# Mutating a nanobody against ribosomal protein L27

The target is 60S ribosomal protein L27 from Anaeramoeba flamelloides.

Target sequence: MNIYKEKKAVILLRGRFAGRKAVVIQNWDEANPKGYNFPHCLVVGIDHYPKKINRQMKKRQKARRSSVKPFVKVVNQAHLMPTRYNISLNVSKKKANLKLFGDVSTRSEMKKELKKALTKKYLNGKNKWLFTKLRF

Starting nanobody, numbered sequentially along the chain: QVQLQESGGGLVQAGGSLRLSCAASGTTDGILFDGWYRQAPGKQREWVAGINPEGHTNYADFVKGRFTISRDNAKNTVFLQMNSLKPEDTAVYYCNRLIDDYEHEENPWGKGTQVTVSS

Every structure and binding outcome here is a prediction from a modeled interface, not a measurement.

## Leucine 32 to arginine, phenylalanine 33 to glycine

Would the nanobody bind better or worse after these CDR1 mutations?

Result: Far worse, by prediction.

The binder's Leu32 originally rests against target Ile11 and Trp129, and its Phe33 against target Ile11, Leu13, Met81 and Phe136. The variant cannot be placed reliably. Adding a charge and removing a ring probably spoils this hydrophobic fit.

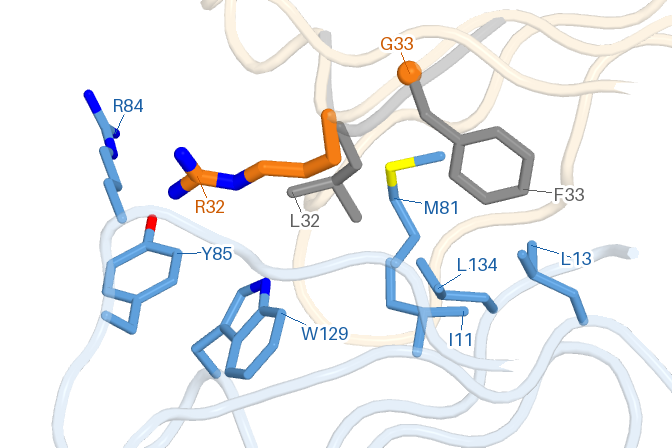
Leucine 32 to arginine and phenylalanine 33 to glycine, overlaid on the parent pose near target Ile11, Met81 and Trp129, with old side chains gray, new ones orange and target residues blue. In every panel, a dashed line is a polar contact in that particular model; the text counts only contacts that most of the models share.

## Asparagine 52 to tyrosine, glutamate 54 to aspartate

Where does this CDR2 variant stand against the parent sequence, still the starting design?

Result: Far behind in predicted binding.

The binder's Asn52 lies against target Met81 and hydrogen-bonds to the backbone of target Pro82, while its Glu54 grazes target Arg84. No convincing pose emerges after mutation, perhaps because bulky tyrosine cannot reproduce that close backbone bond.

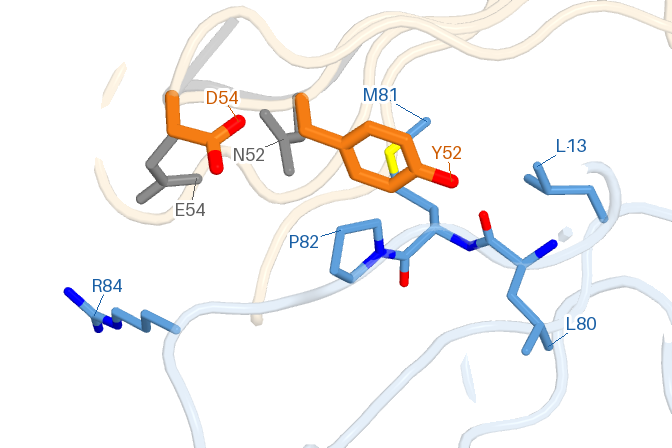
Asparagine 52 to tyrosine and glutamate 54 to aspartate, overlaid on the parent pose near target Met81, Pro82 and Arg84.

## Asparagine 58 to lysine, tyrosine 102 to arginine

Does binding drop with these mutations in CDR2 and CDR3?

Result: No, it is predicted to climb, and this becomes the parent sequence.

Binder Asn58 bonds to the target backbone at Ala78 and Leu80. The longer lysine instead hydrogen-bonds to target Tyr4 and the backbone of target Gln77, keeping contact with Leu13 and Ala78 and adding Met81. Binder His56 loses its own bond to Tyr4.

Binder Arg102 gives up the tyrosine's contacts with target Lys128 and Trp129. Lysine thus seems the likelier contributor, though neither mutation is tested alone.

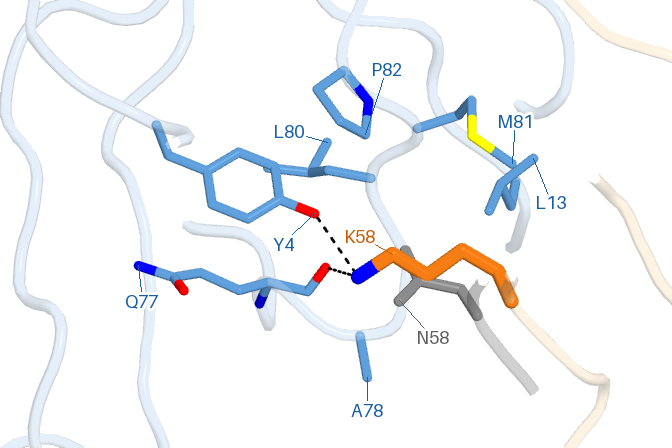
Asparagine 58 to lysine, near target Tyr4, Gln77 and Met81.

## Glycine 30 to asparagine, lysine 58 to asparagine

Does this CDR1 mutation, paired with a CDR2 reversion, reduce affinity?

Result: Yes, it reduces predicted affinity.

Binder Asn30 gains a hydrogen bond to target Arg84, which glycine only brushes. Binder Asn58 trades the lysine's bonds to target Tyr4 and Gln77 for a backbone bond to target Leu80, and loses contact with Met81. Although binder His56 regains Tyr4, the outcome again suggests that lysine suits position 58.

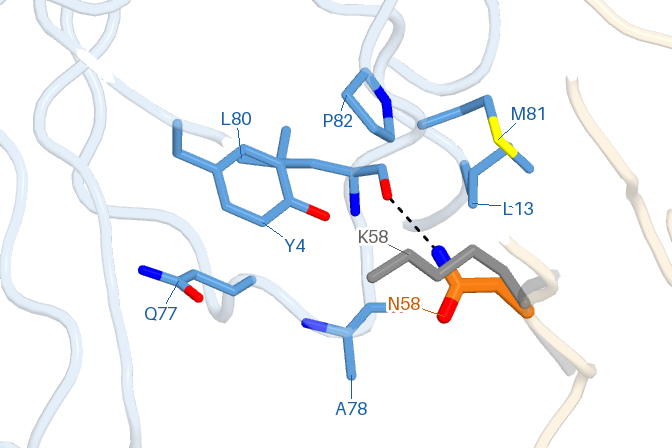
Lysine 58 to asparagine, near target Tyr4, Gln77 and Leu80.

## Glycine 50 to asparagine

Would the nanobody bind better or worse with this CDR2 mutation?

Result: Much worse, as modeled.

Binder Gly50 scarcely meets target Met81, whereas asparagine presses against it. Elsewhere, binder Asn107 gains a bond to the backbone of target Arg135, but binder Leu32 and Leu98 lose target Leu134 and Phe136, respectively. A side chain here may nudge the whole interface out of register.

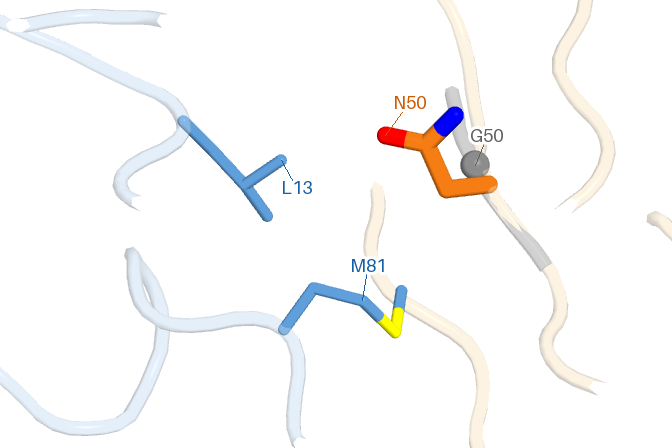
Glycine 50 to asparagine, near target Leu13 and Met81.

## Isoleucine 31 to glutamate, phenylalanine 33 to tyrosine

Where does this CDR1 variant rank beside the parent sequence?

Result: Far behind, the prediction says.

Binder position 31 skims target Arg84 either way. Binder Tyr33 keeps target Ile11, Leu13 and Met81 but loses Phe136, and binder Lys58 loses target Ala78. The added hydroxyl may sit poorly in this oily patch, though the new charge could also matter.

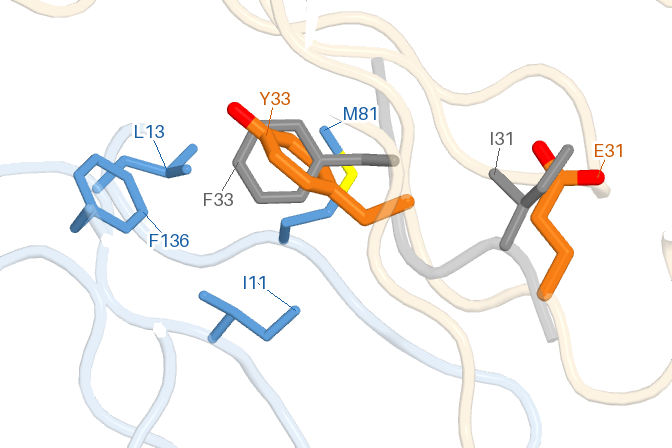
Phenylalanine 33 to tyrosine and isoleucine 31 to glutamate, with target Ile11, Leu13, Met81 and Phe136.

## Glycine 50 to arginine

Does binding fall with arginine at this CDR2 position?

Result: Yes, predicted binding falls sharply.

Where glycine sits just at the edge of target Met81, a long, charged side chain leaves no dependable pose. As with asparagine, lack of room is a plausible cause.

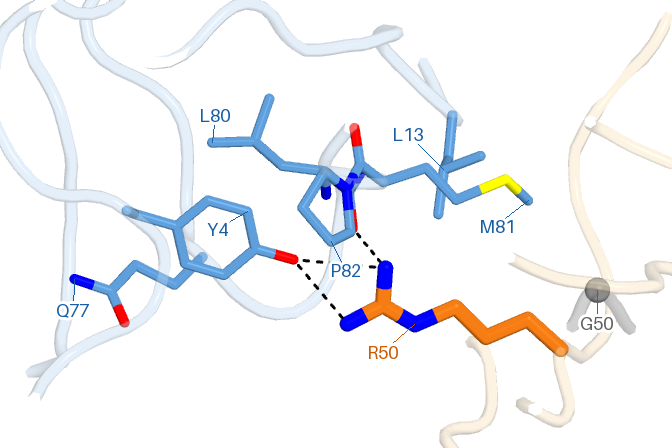
Glycine 50 to arginine, near target Leu13, Met81 and Pro82.

## Isoleucine 51 to phenylalanine, aspartate 101 to glutamate

Do these CDR2 and CDR3 mutations lower affinity?

Result: Yes, computed affinity is far lower.

Binder Ile51 hardly reaches target Met81, and binder Asp101 has no lasting target contact, yet the variant finds no reliable placement. The contacts do not explain this loss.

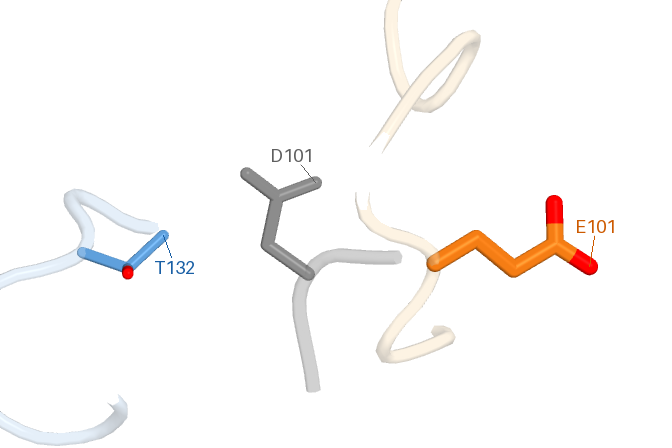
Aspartate 101 to glutamate, overlaid on the parent pose near target Thr132.

## Glutamate 54 to aspartate

Would the nanobody bind better or worse after this CDR2 mutation alone?

Result: Neither, binding is expected to be similar, and the parent sequence stays.

The shorter acid turns a glancing contact with target Arg84 into a salt bridge, and binder Trp109 picks up target Arg135, without net benefit. This tolerance points to the binder's Tyr52 as the likely problem in the earlier pair.

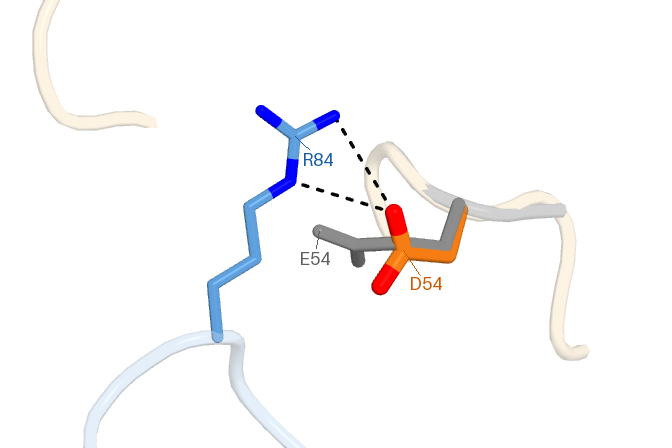
Glutamate 54 to aspartate, beside target Arg84.

## Aspartate 100 to glutamate, aspartate 101 to glutamate

Where does lengthening these CDR3 acids leave the binder?

Result: Level with the parent sequence in predicted binding, so neither is kept.

Binder Asp100 hydrogen-bonds to target Tyr85 and Trp129. Glu100 lies against both rings, keeps the Tyr85 bond and forms a salt bridge with target Arg84. Binder Glu101 just brushes Trp129, while binder Leu32 loses it. Gains and losses may cancel.

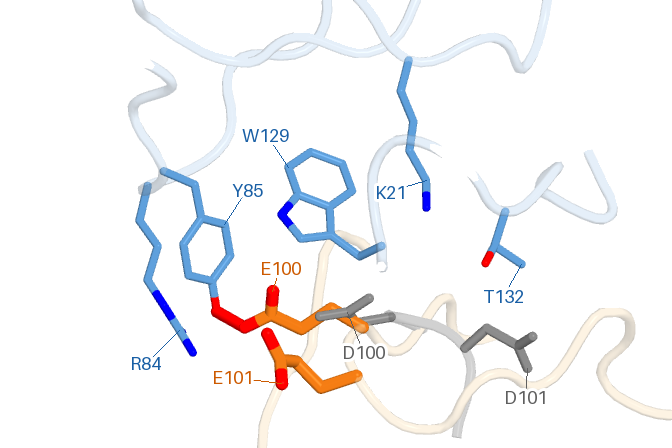
Aspartates 100 and 101 to glutamate, near target Arg84, Tyr85 and Trp129.

## Aspartate 100 to methionine

Does binding drop when this CDR3 acid becomes nonpolar?

Result: No, modeled binding rises, and Met100 joins the parent sequence.

Methionine gives up the hydrogen bonds to target Tyr85 and Trp129 and nestles against both rings. Binder Leu32 gains target Thr83, while binder Leu98 loses target Phe136. The aromatic pair seems to prefer a hydrophobic partner, perhaps because burying an acid means stripping away its water.

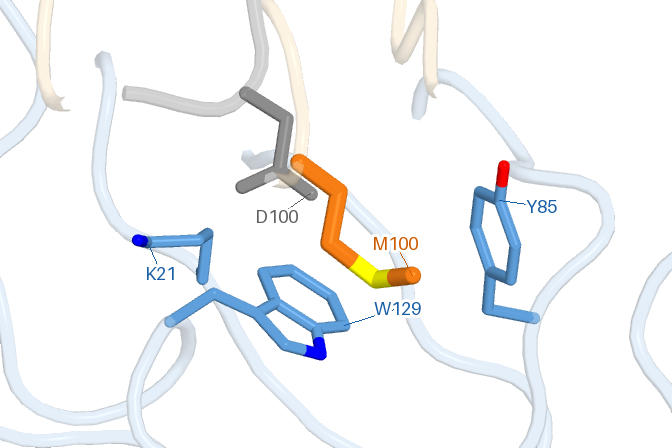
Aspartate 100 to methionine, near target Lys21, Tyr85 and Trp129.

## Glycine 50 to phenylalanine, lysine 58 to histidine

Do these CDR2 mutations reduce affinity?

Result: Yes, by a large predicted margin.

The variant has no trustworthy pose. A ring replacing glycine probably crowds target Met81, and histidine may lack the lysine's reach to target Tyr4 and Gln77.

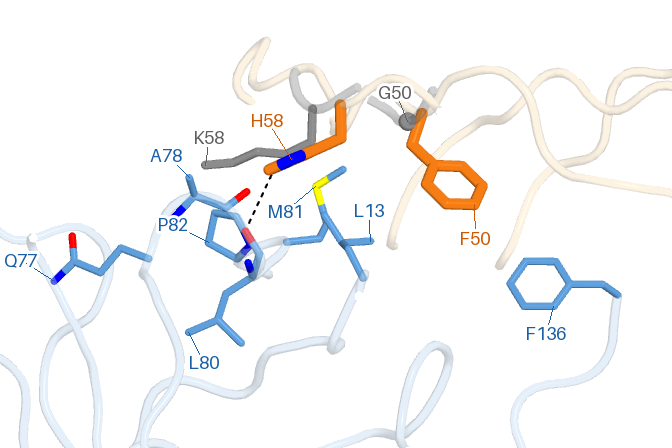
Lysine 58 to histidine and glycine 50 to phenylalanine, near target Leu13, Gln77 and Met81.

## Phenylalanine 33 to tyrosine, glycine 50 to arginine

Would this CDR1 and CDR2 combination bind better or worse?

Result: Far worse, according to the prediction.

The parent's Phe33 contacts target Ile11, Met81 and Phe136, with its Gly50 close to Met81. The variant's placement is uncertain. Arginine 50 does similar harm alone, so this says little about tyrosine.

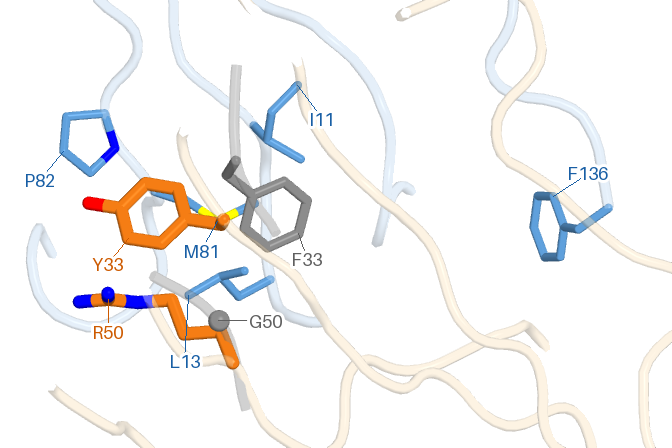
Phenylalanine 33 to tyrosine and glycine 50 to arginine, near target Ile11, Met81 and Phe136.

## Leucine 98 to phenylalanine, methionine 100 to phenylalanine

Where does this CDR3 variant stand relative to the parent sequence?

Result: About level in computed binding, and the parent stays.

Binder Phe98 extends the leucine's contact with target Leu134 to Arg135 and Phe136, and binder Phe100 meets target Tyr85 and Trp129 as methionine does. However, binder Asn96 and Asn107 lose hydrogen bonds to target Arg135, possibly offsetting the extra packing.

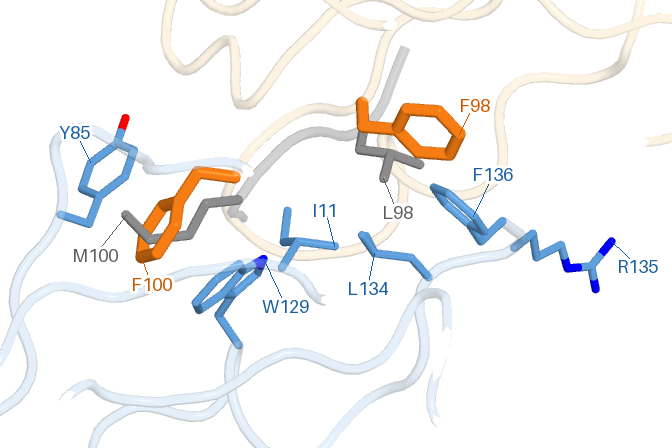
Leucine 98 and methionine 100 to phenylalanine, near target Tyr85, Trp129, Leu134 and Phe136.

## Phenylalanine 33 to methionine, histidine 104 to glycine

Does binding drop after these CDR1 and CDR3 mutations?

Result: No, it is predicted to improve, and both are kept.

Binder Met33 retains target Met81 and Phe136 and exchanges Ile11 for Leu13. Binder position 104 has no stable target contact before or after. Flexible methionine may fit the patch better, but an effect of glycine on loop shape cannot be excluded.

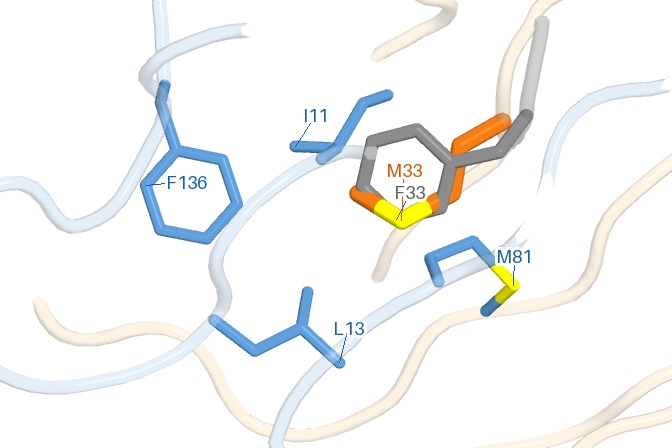
Phenylalanine 33 to methionine, near target Ile11, Leu13, Met81 and Phe136.

## What this target wants from a binder

The best design carries Met33, Lys58, Met100, Arg102 and Gly104. It is predicted to bind far better than the start, with a confidently modeled interface.

Final sequence: QVQLQESGGGLVQAGGSLRLSCAASGTTDGILMDGWYRQAPGKQREWVAGINPEGHTKYADFVKGRFTISRDNAKNTVFLQMNSLKPEDTAVYYCNRLIMDREGEENPWGKGTQVTVSS

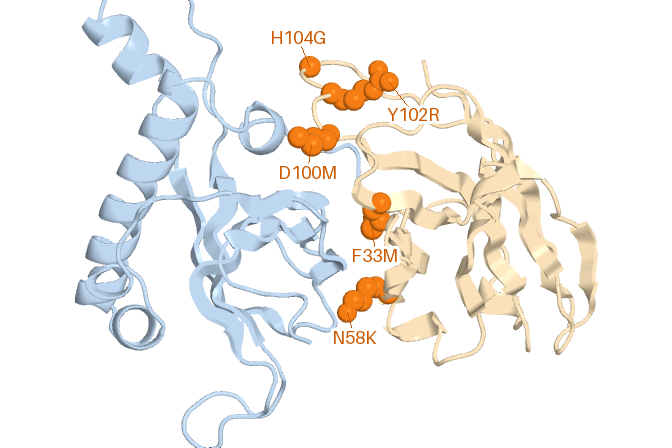
The final complex, with the target pale blue, the binder pale orange and side chains that differ from the start as orange spheres.

The predictions favor a hydrophobic core. Binder Leu32 and Met100 cover target Tyr85 and Trp129, while binder Met33, Tyr37, Trp47 and Leu98 share target Leu13, Met81, Leu134 and Phe136. Methionine replacing the acid at 100 is the only gain isolated to a single mutation.

Around that core, they favor well-placed polar groups: a long lysine at 58 for target Tyr4 and the Gln77 backbone, and asparagines at 52 and 96 for the target backbone at Pro82 and Arg135. Binder Asp61 and Glu103 form salt bridges with target Arg14 and Lys52, though adding bridges to target Arg84 brings no predicted gain.

Above all, the predictions favor keeping glycine at 50, where every replacement tried fares far worse. On weaker evidence from paired mutations, they also discourage arginine at 32, glycine or tyrosine at 33, and aromatic rings at 51 or 52.